Side-chain swaps in a minibinder against a HigA family antidote protein

The starting design is a 94-residue minibinder that lays its second and third helices against a bacterial addiction module antidote protein of the HigA family. All structures and effects described here are computed, with scoring at the binding interface, and none is measured.

Target: MPNNSMRPIHAGEILREEFLKPLGLSVATLAEFLGIVPDHVHDIISGRCGIIADTALRLAQYFGNSPRFWLELQNTYERQLTKTAHFK

Starting design: MKEKIEEALKIVDEIEKEFEKNPSSFGSSNQDLNSMLKVLKYLLKLYKKTGSSSALSSIKTIFDILETDYKGSPDEFIYRKIKKLEKIFEEIID

Structure prediction before any mutation:
């Protein structure tokens, strides 16, 4: 059975597509504001690294939303990833 | 199905337009609502194109947050539109 419809949606995909792209915001500029290295931001938006509590707080301060917004996106991804990786 | 998704996207646009017209009417929750609407729009478009079940479950998470955050909101326009979106989503998932 095809399972393309079960592709988990990483919070970094949302960050890239709905925040960075529409604002024309570079990875370097965001990393500088967040106080983290640019490679870490690259890892988040590529889906290689999750958004943890400290990063969620920094993103919320920069974008003017809540840390819960970012954490819930990441938690949803991790639940989806666990379900698709379920061994039976 | 695609017609219901288009109706949902129109409602999201209506909320965004009202925010642009009257930004002060949304009070202290303005930016959080706008961020949630961006995600919802992305997920609805993704579901329309791909039928993604992950998009549907993510949409449900967004609605749970919106209902919790805006329960009893003084802005009746926003609350009514959120409830309308939830009804459309329930029709999409059976």
């Amino acid at each position: 059975m095809p399972n393309n419809s079960m592709r988990p949606i990483h919070a970094g995909e949302i960050l890239r597509e709905e925040f960075l792209k529409p604002l024309g915001l570079s990875v370097a500029t965001l990393a500088e504001f967040l106080g983290i290295v640019p490679d870490h931001v690259h890892d988040i938006i590529s889906g290689r690294c999750g958004i943890i509590a400290d990063t969620a707080l920094r993103l919320a301060q920069y974008f003017g939303n809540s840390p819960r917004f970012w954490l819930e996106l990441q938690n949803t991804y991790e639940r989806q990833l666990t379900k698709t990786a379920h061994f039976k | 199905m695609k017609e219901k998704i288009e109706e949902a996207l129109k409602i999201v646009d209506e909320i965004e337009k009202e925010f642009e017209k009257n930004p002060s009417s949304f009070g202290s929750s303005n930016q959080d609502l706008n961020s949630m609407l961006k995600v919802l729009k992305y997920l609805l478009k993704l579901y329309k194109k791909t039928g993604s079940s992950s998009a549907l479950s993510s949409i449900k998470t967004i609605f749970d947050i919106l209902e919790t955050d805006y329960k009893g909101s003084p802005d009746e326009f926003i609350y009514r539109k959120i409830k309308k979106l939830e009804k459309i989503f329930e029709e999409i998932i059976d």

Binder helix 2 runs from the target's N65 and S66 loop across a nonpolar patch formed by I9, I14, F69 and L73. Helix 3 starts at the target's S5 to R7 loop and passes its Q80, E72 and R68. Every swap is in the binder, and each round is compared with the incumbent, the best design so far.

1. What does G51D do in a binder loop? It leaves the score essentially level, and the starting design stays. Glycine only grazes the target's S5, and aspartate does the same, so the added charge finds no partner.

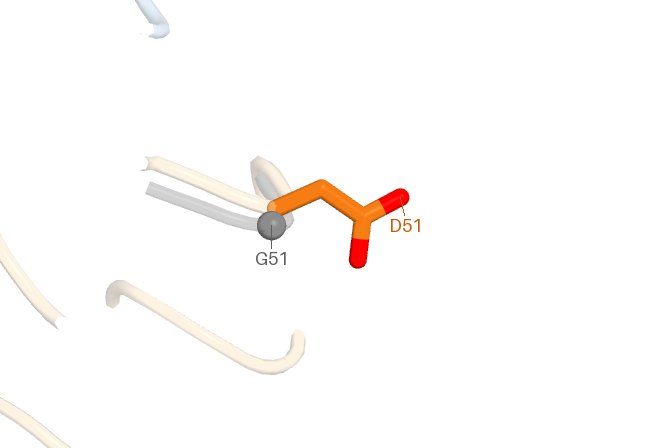
G51D, with the old side chain gray and the new one orange; target residues, blue in these close-ups, are too distant to be drawn here. The close-ups each come from a single predicted structure, whose polar contacts are dashed; only those that persist from model to model count as bonds in the text.

2. How does L43V fare in helix 2? It is neither superior nor inferior by the score and is not kept. The smaller valine still rests against the target's I9. Binder K38 and Y42 gain packing while S53 and S54 lose hydrogen bonds to the target's S5, changes that may cancel.

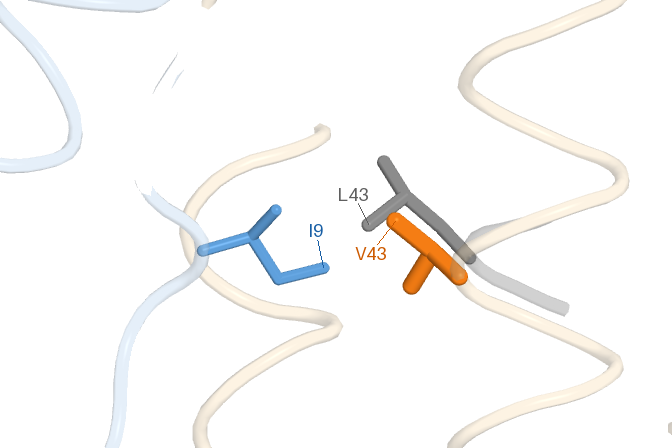
L43V beside the target's I9.

3. What follows from Y42E/L43F/L46F, all in helix 2? The trio is predicted to destabilize the complex severely and is dropped. In the incumbent, Y42 hydrogen-bonds to the target's E13 and lies against I14, E17 and E18, while both leucines touch I9. The variant cannot be placed reliably. A glutamate among three target glutamates could be repelled, but no swap is isolated.

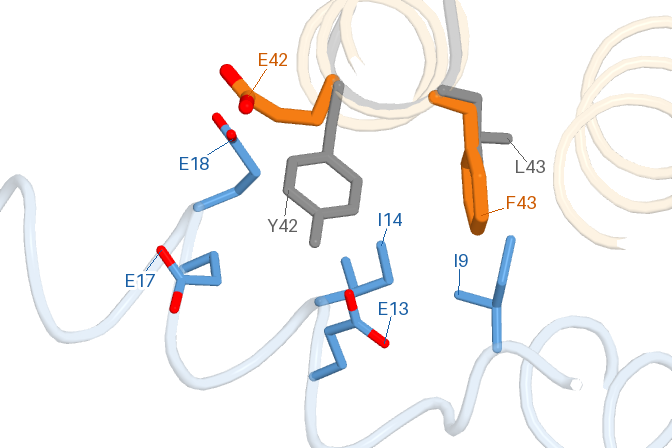
Y42E and L43F laid onto the earlier design's pose, near the target's I9, E13, I14, E17 and E18.

4. What happens with I65H in helix 3? It is predicted to stabilize the complex and becomes the incumbent. Isoleucine only leans on the target's E72, whereas histidine hydrogen-bonds to it and also packs against the target's R68. A polar ring probably suits this charged surface better than a hydrocarbon. Binder Q31 also gains a hydrogen bond to the target's N65 backbone.

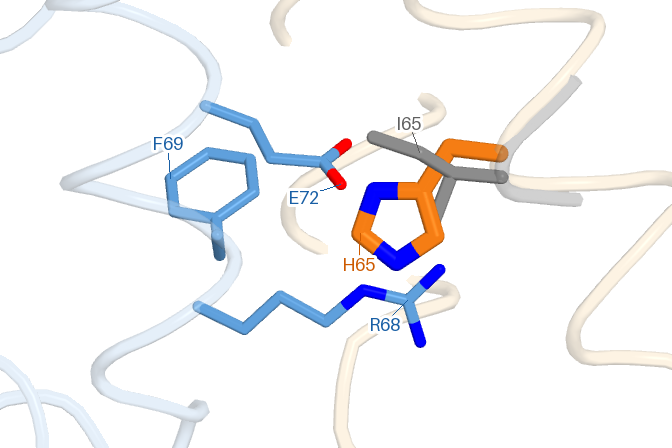
I65H with the target's R68, F69 and E72.

5. What is the effect of D32N in helix 2? The variant is far inferior by the score and is discarded. Like aspartate, asparagine hydrogen-bonds to the side chain and backbone of the target's S66, so the local contacts explain little. The missing charge may matter, as may the lost bonds from binder Q31 and S57 to the target's N65 and Q80.

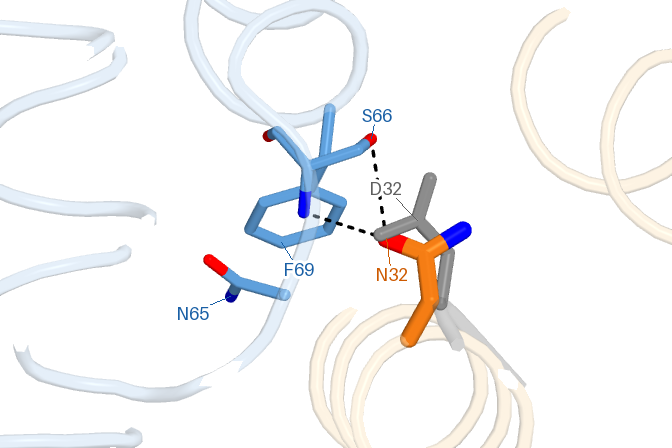
D32N with the target's N65, S66 and F69.

6. Where does Q31M/S35M/S53A lead? It is predicted to destabilize the complex greatly, so the incumbent stands. Binder Q31, in a loop, and S35, in helix 2, both lose hydrogen bonds to the target's N65, although M35 reaches the target's F19, F63 and W70. In helix 3, A53 keeps the backbone bond to the target's S5 but lacks serine's second bond. The extra packing apparently fails to repay the polar losses, though blame cannot be divided.

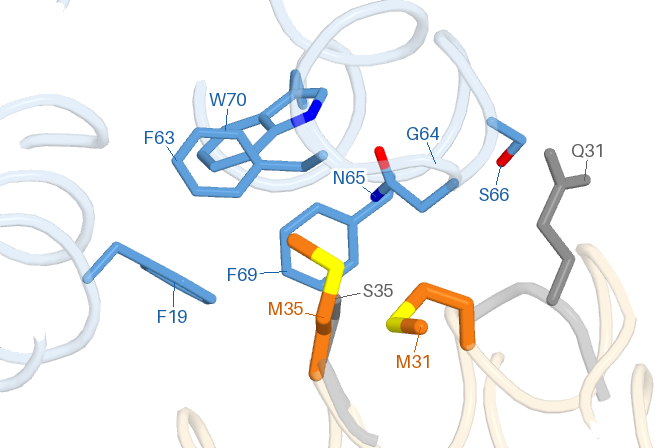
S35M and Q31M among the target's F19, F63, N65, S66, F69 and W70.

7. How does Q31R/S54D/S58F compare? It is inferior by the score and is set aside. Binder R31 touches the target's N65 without glutamine's hydrogen bond. In helix 3, D54 loses bonds to the target's S5 and M6, and F58 trades a bond to Q80 for packing on I9, I14, L73 and T76. Polar pairings again give way to bulk, with no single swap accountable.

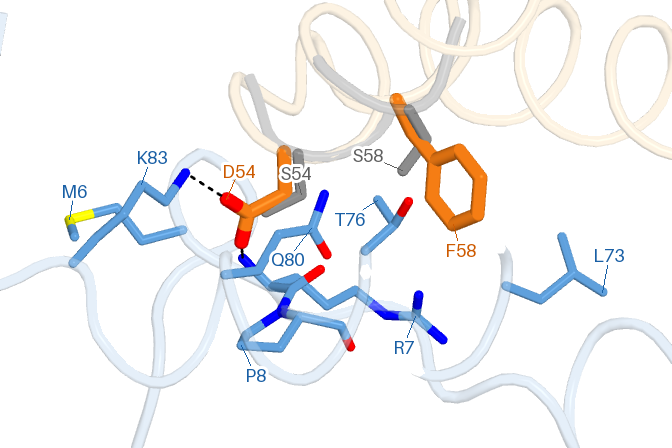
S54D and S58F near the target's M6, R7, L73, T76 and Q80.

8. What does S52N do in the loop before helix 3? This swap is superior by the score and is carried forward alongside H65. Serine bonds to the target's S5 backbone, while the longer asparagine rests on S5 and bonds to the R7 backbone, plausibly a better fit. Binder T61 also gains a bond to the target's T76, although S54 loses its bond to S5.

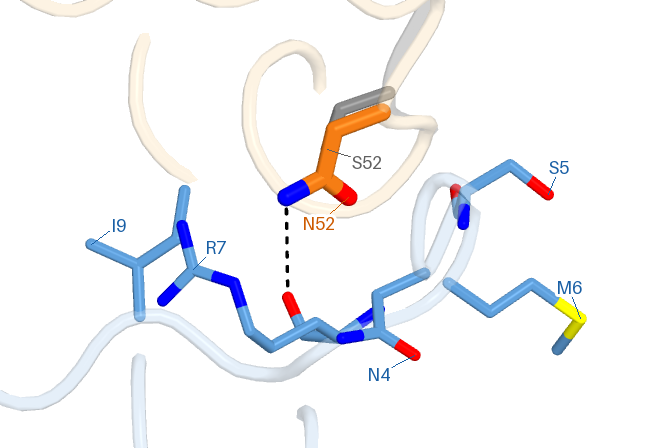
S52N beside the target's S5, M6 and R7.

9. What about S54D alone? The prediction is a destabilized complex, and serine stays. Aspartate keeps bonds to the target's R7 backbone and Q80, but loses the M6 backbone bond and the I9 contact while pressing against P8. Backbone carbonyls can accept a hydrogen bond from a hydroxyl but not from a carboxylate, which may explain the cost.

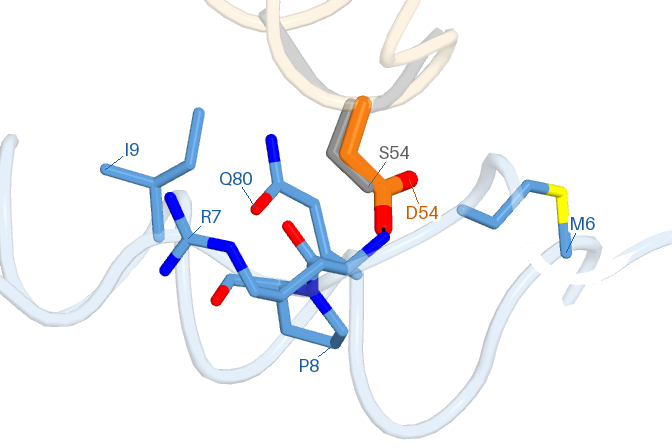
S54D with the target's M6, R7, P8, I9 and Q80.

10. How does Y42N turn out? By the score it is far inferior, and it is rejected. Tyrosine spans the target's E13, I14, E17 and E18, but with asparagine no dependable binding arrangement emerges. Both variants lacking this tyrosine behave so, suggesting that its broad ring and hydroxyl anchor helix 2.

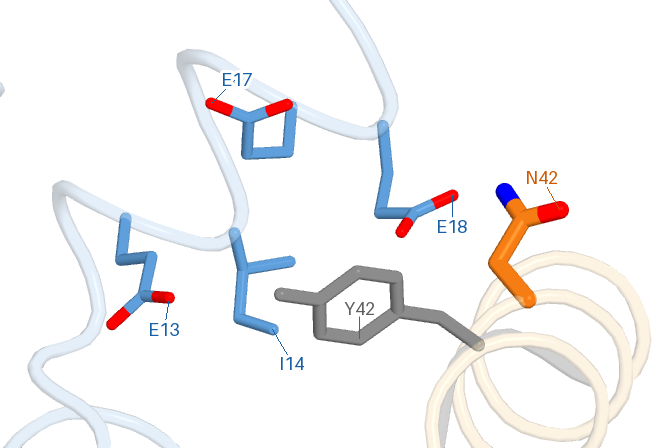
Y42N near the target's E13, I14, E17 and E18.

11. What comes of D69F in helix 3? It is predicted to destabilize the complex and is not adopted. Aspartate forms a salt bridge with the target's R68, whereas phenylalanine merely lies against it. Losing the charge pair is the likely cost, and binder Q31 and T61 also lose hydrogen bonds.

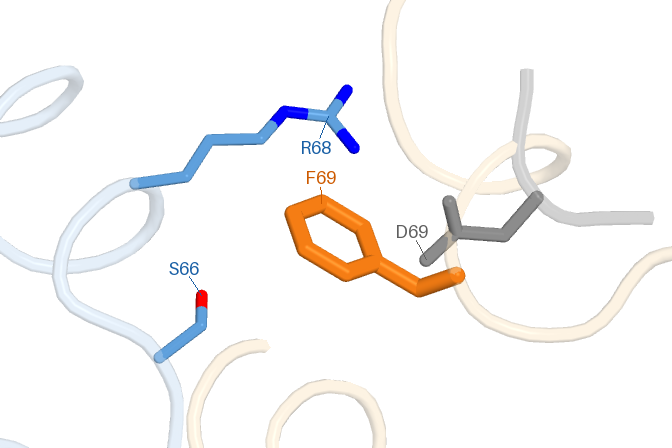
D69F beside the target's S66 and R68.

12. What is the result of N52D? A large destabilization is predicted, so asparagine remains. Aspartate gains a salt bridge with the target's R7 but gives up the bond to its backbone, and binder S53 and S54 lose bonds to the target's S5, M6 and Q80. Serine and asparagine can both donate a hydrogen bond, which seems to matter more here than charge.

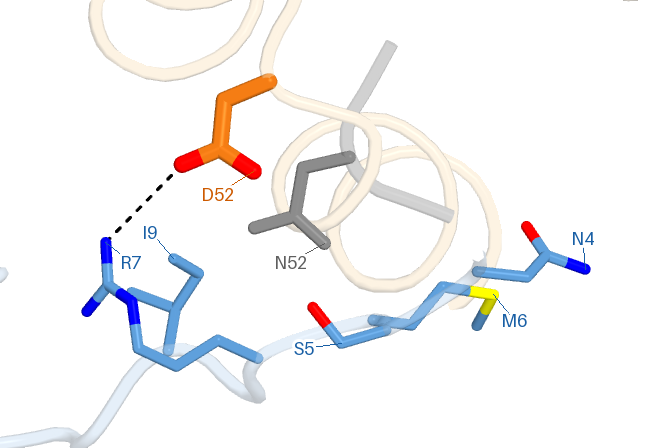
N52D with the target's S5, M6 and R7.

13. How does D32G fare? It proves far inferior by the score and is discarded. Aspartate's bonds to the target's S66 give way to a backbone bond with G64, and binder Q31 loses its hold on the target's N65 and S66. Together with D32N, this suggests that the carboxylate helps seat this end of helix 2.

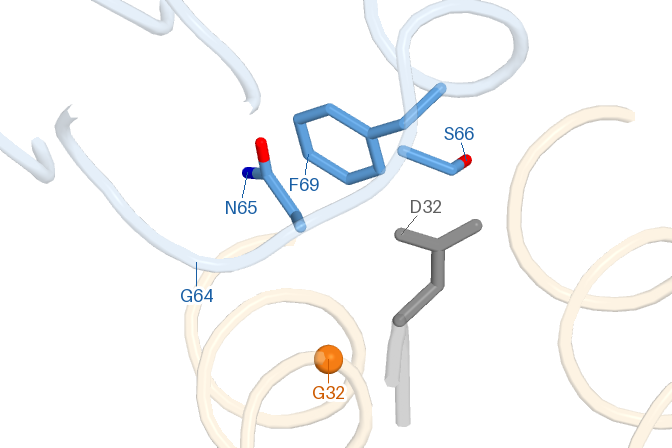
D32G near the target's G64, N65, S66 and F69.

14. What does A55V do in helix 3? Predicted stability hardly moves, and the incumbent is unchanged. Valine packs against the target's I9, which alanine only brushes. However, binder S54 loses its own I9 contact and its bond to the target's R7 backbone, perhaps offsetting the gain.

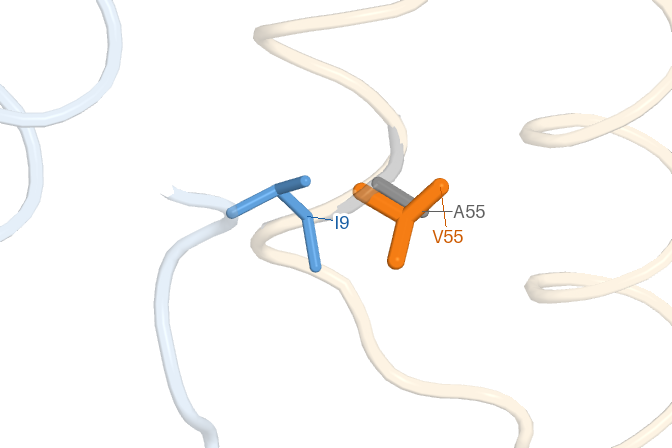
A55V beside the target's I9.

15. What happens with V39A/L43F/T68R? The combination is predicted to stabilize the complex and takes over as incumbent. In helix 2, A39 keeps valine's contacts with the target's I14 and F69, while F43 extends beyond I9 to I14 and L73, possibly using room the alanine frees. In helix 3, binder R68 forms a salt bridge with the target's E72, despite lying near the like-charged target R68, which threonine scarcely reached. No swap earns individual credit, but F43 is evidently tolerated in this setting, whatever its role in round 3.

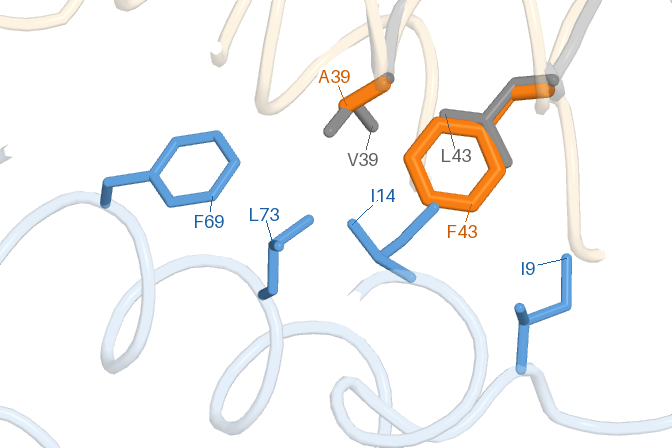
V39A and L43F with the target's I9, I14, F69 and L73.

16. What is the effect of S28M in a binder loop? The variant is inferior by the score and is dropped. Neither residue touches the target consistently, so direct contacts do not explain this. The loop may shift, since binder Q31 loses its bond to the target's N65 backbone.

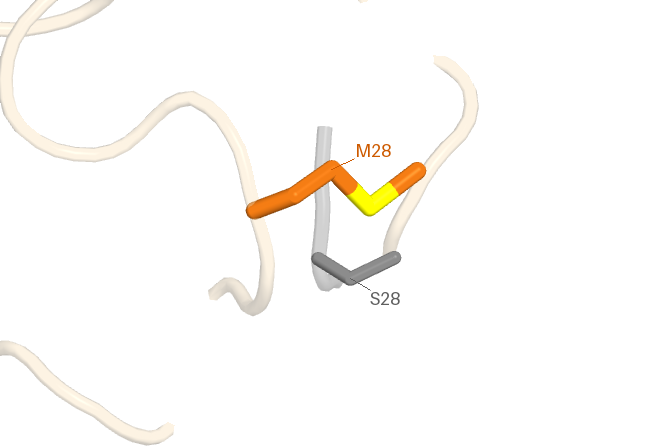
S28M, with no target residue close enough to be drawn.

The best design overall comes from round 15 and carries V39A/L43F/S52N/I65H/T68R. It is far superior to the start by the score, and its interface is predicted with confidence.

Final design: MKEKIEEALKIVDEIEKEFEKNPSSFGSSNQDLNSMLKALKYFLKLYKKTGNSSALSSIKTIFDHLERDYKGSPDEFIYRKIKKLEKIFEEIID

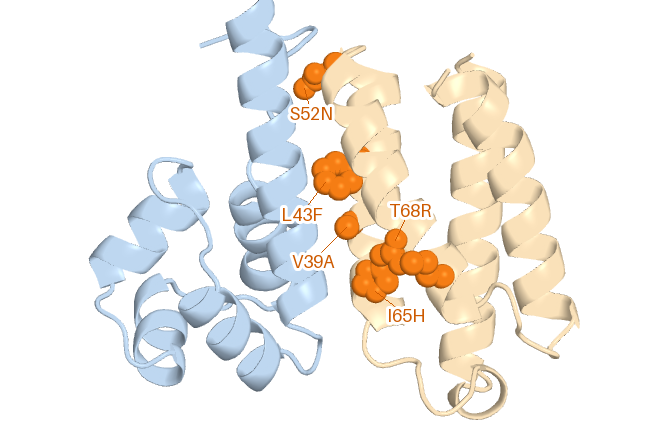
The whole final complex, with the target pale blue, the binder pale orange and side chains that differ from the start as orange spheres.

The predictions favor a nonpolar center surrounded by well-matched polar groups. At the center, binder Y42 supplies a ring and hydroxyl for the target's E13 and I14, while M36, A39, F43, L46 and I62 cover the target's nonpolar patch. The large F43 is supported only in company with A39 and binder R68.

The target's N65 and S66 loop appears to want aspartate at binder position 32, with polar partners such as Q31 and S35. Its S5 to R7 loop and Q80 favor small, neutral hydrogen bonders: binder N52, S53, S54, S57 and S58. Its R68 and E72 suit histidine at binder position 65 and aspartate at 69, and accommodate arginine at 68.

The predictions argue against removing binder Y42 or D32, placing aspartate at 52 or 54, introducing methionine at 28, or trading the surrounding hydrogen bonds and salt bridges for nonpolar bulk.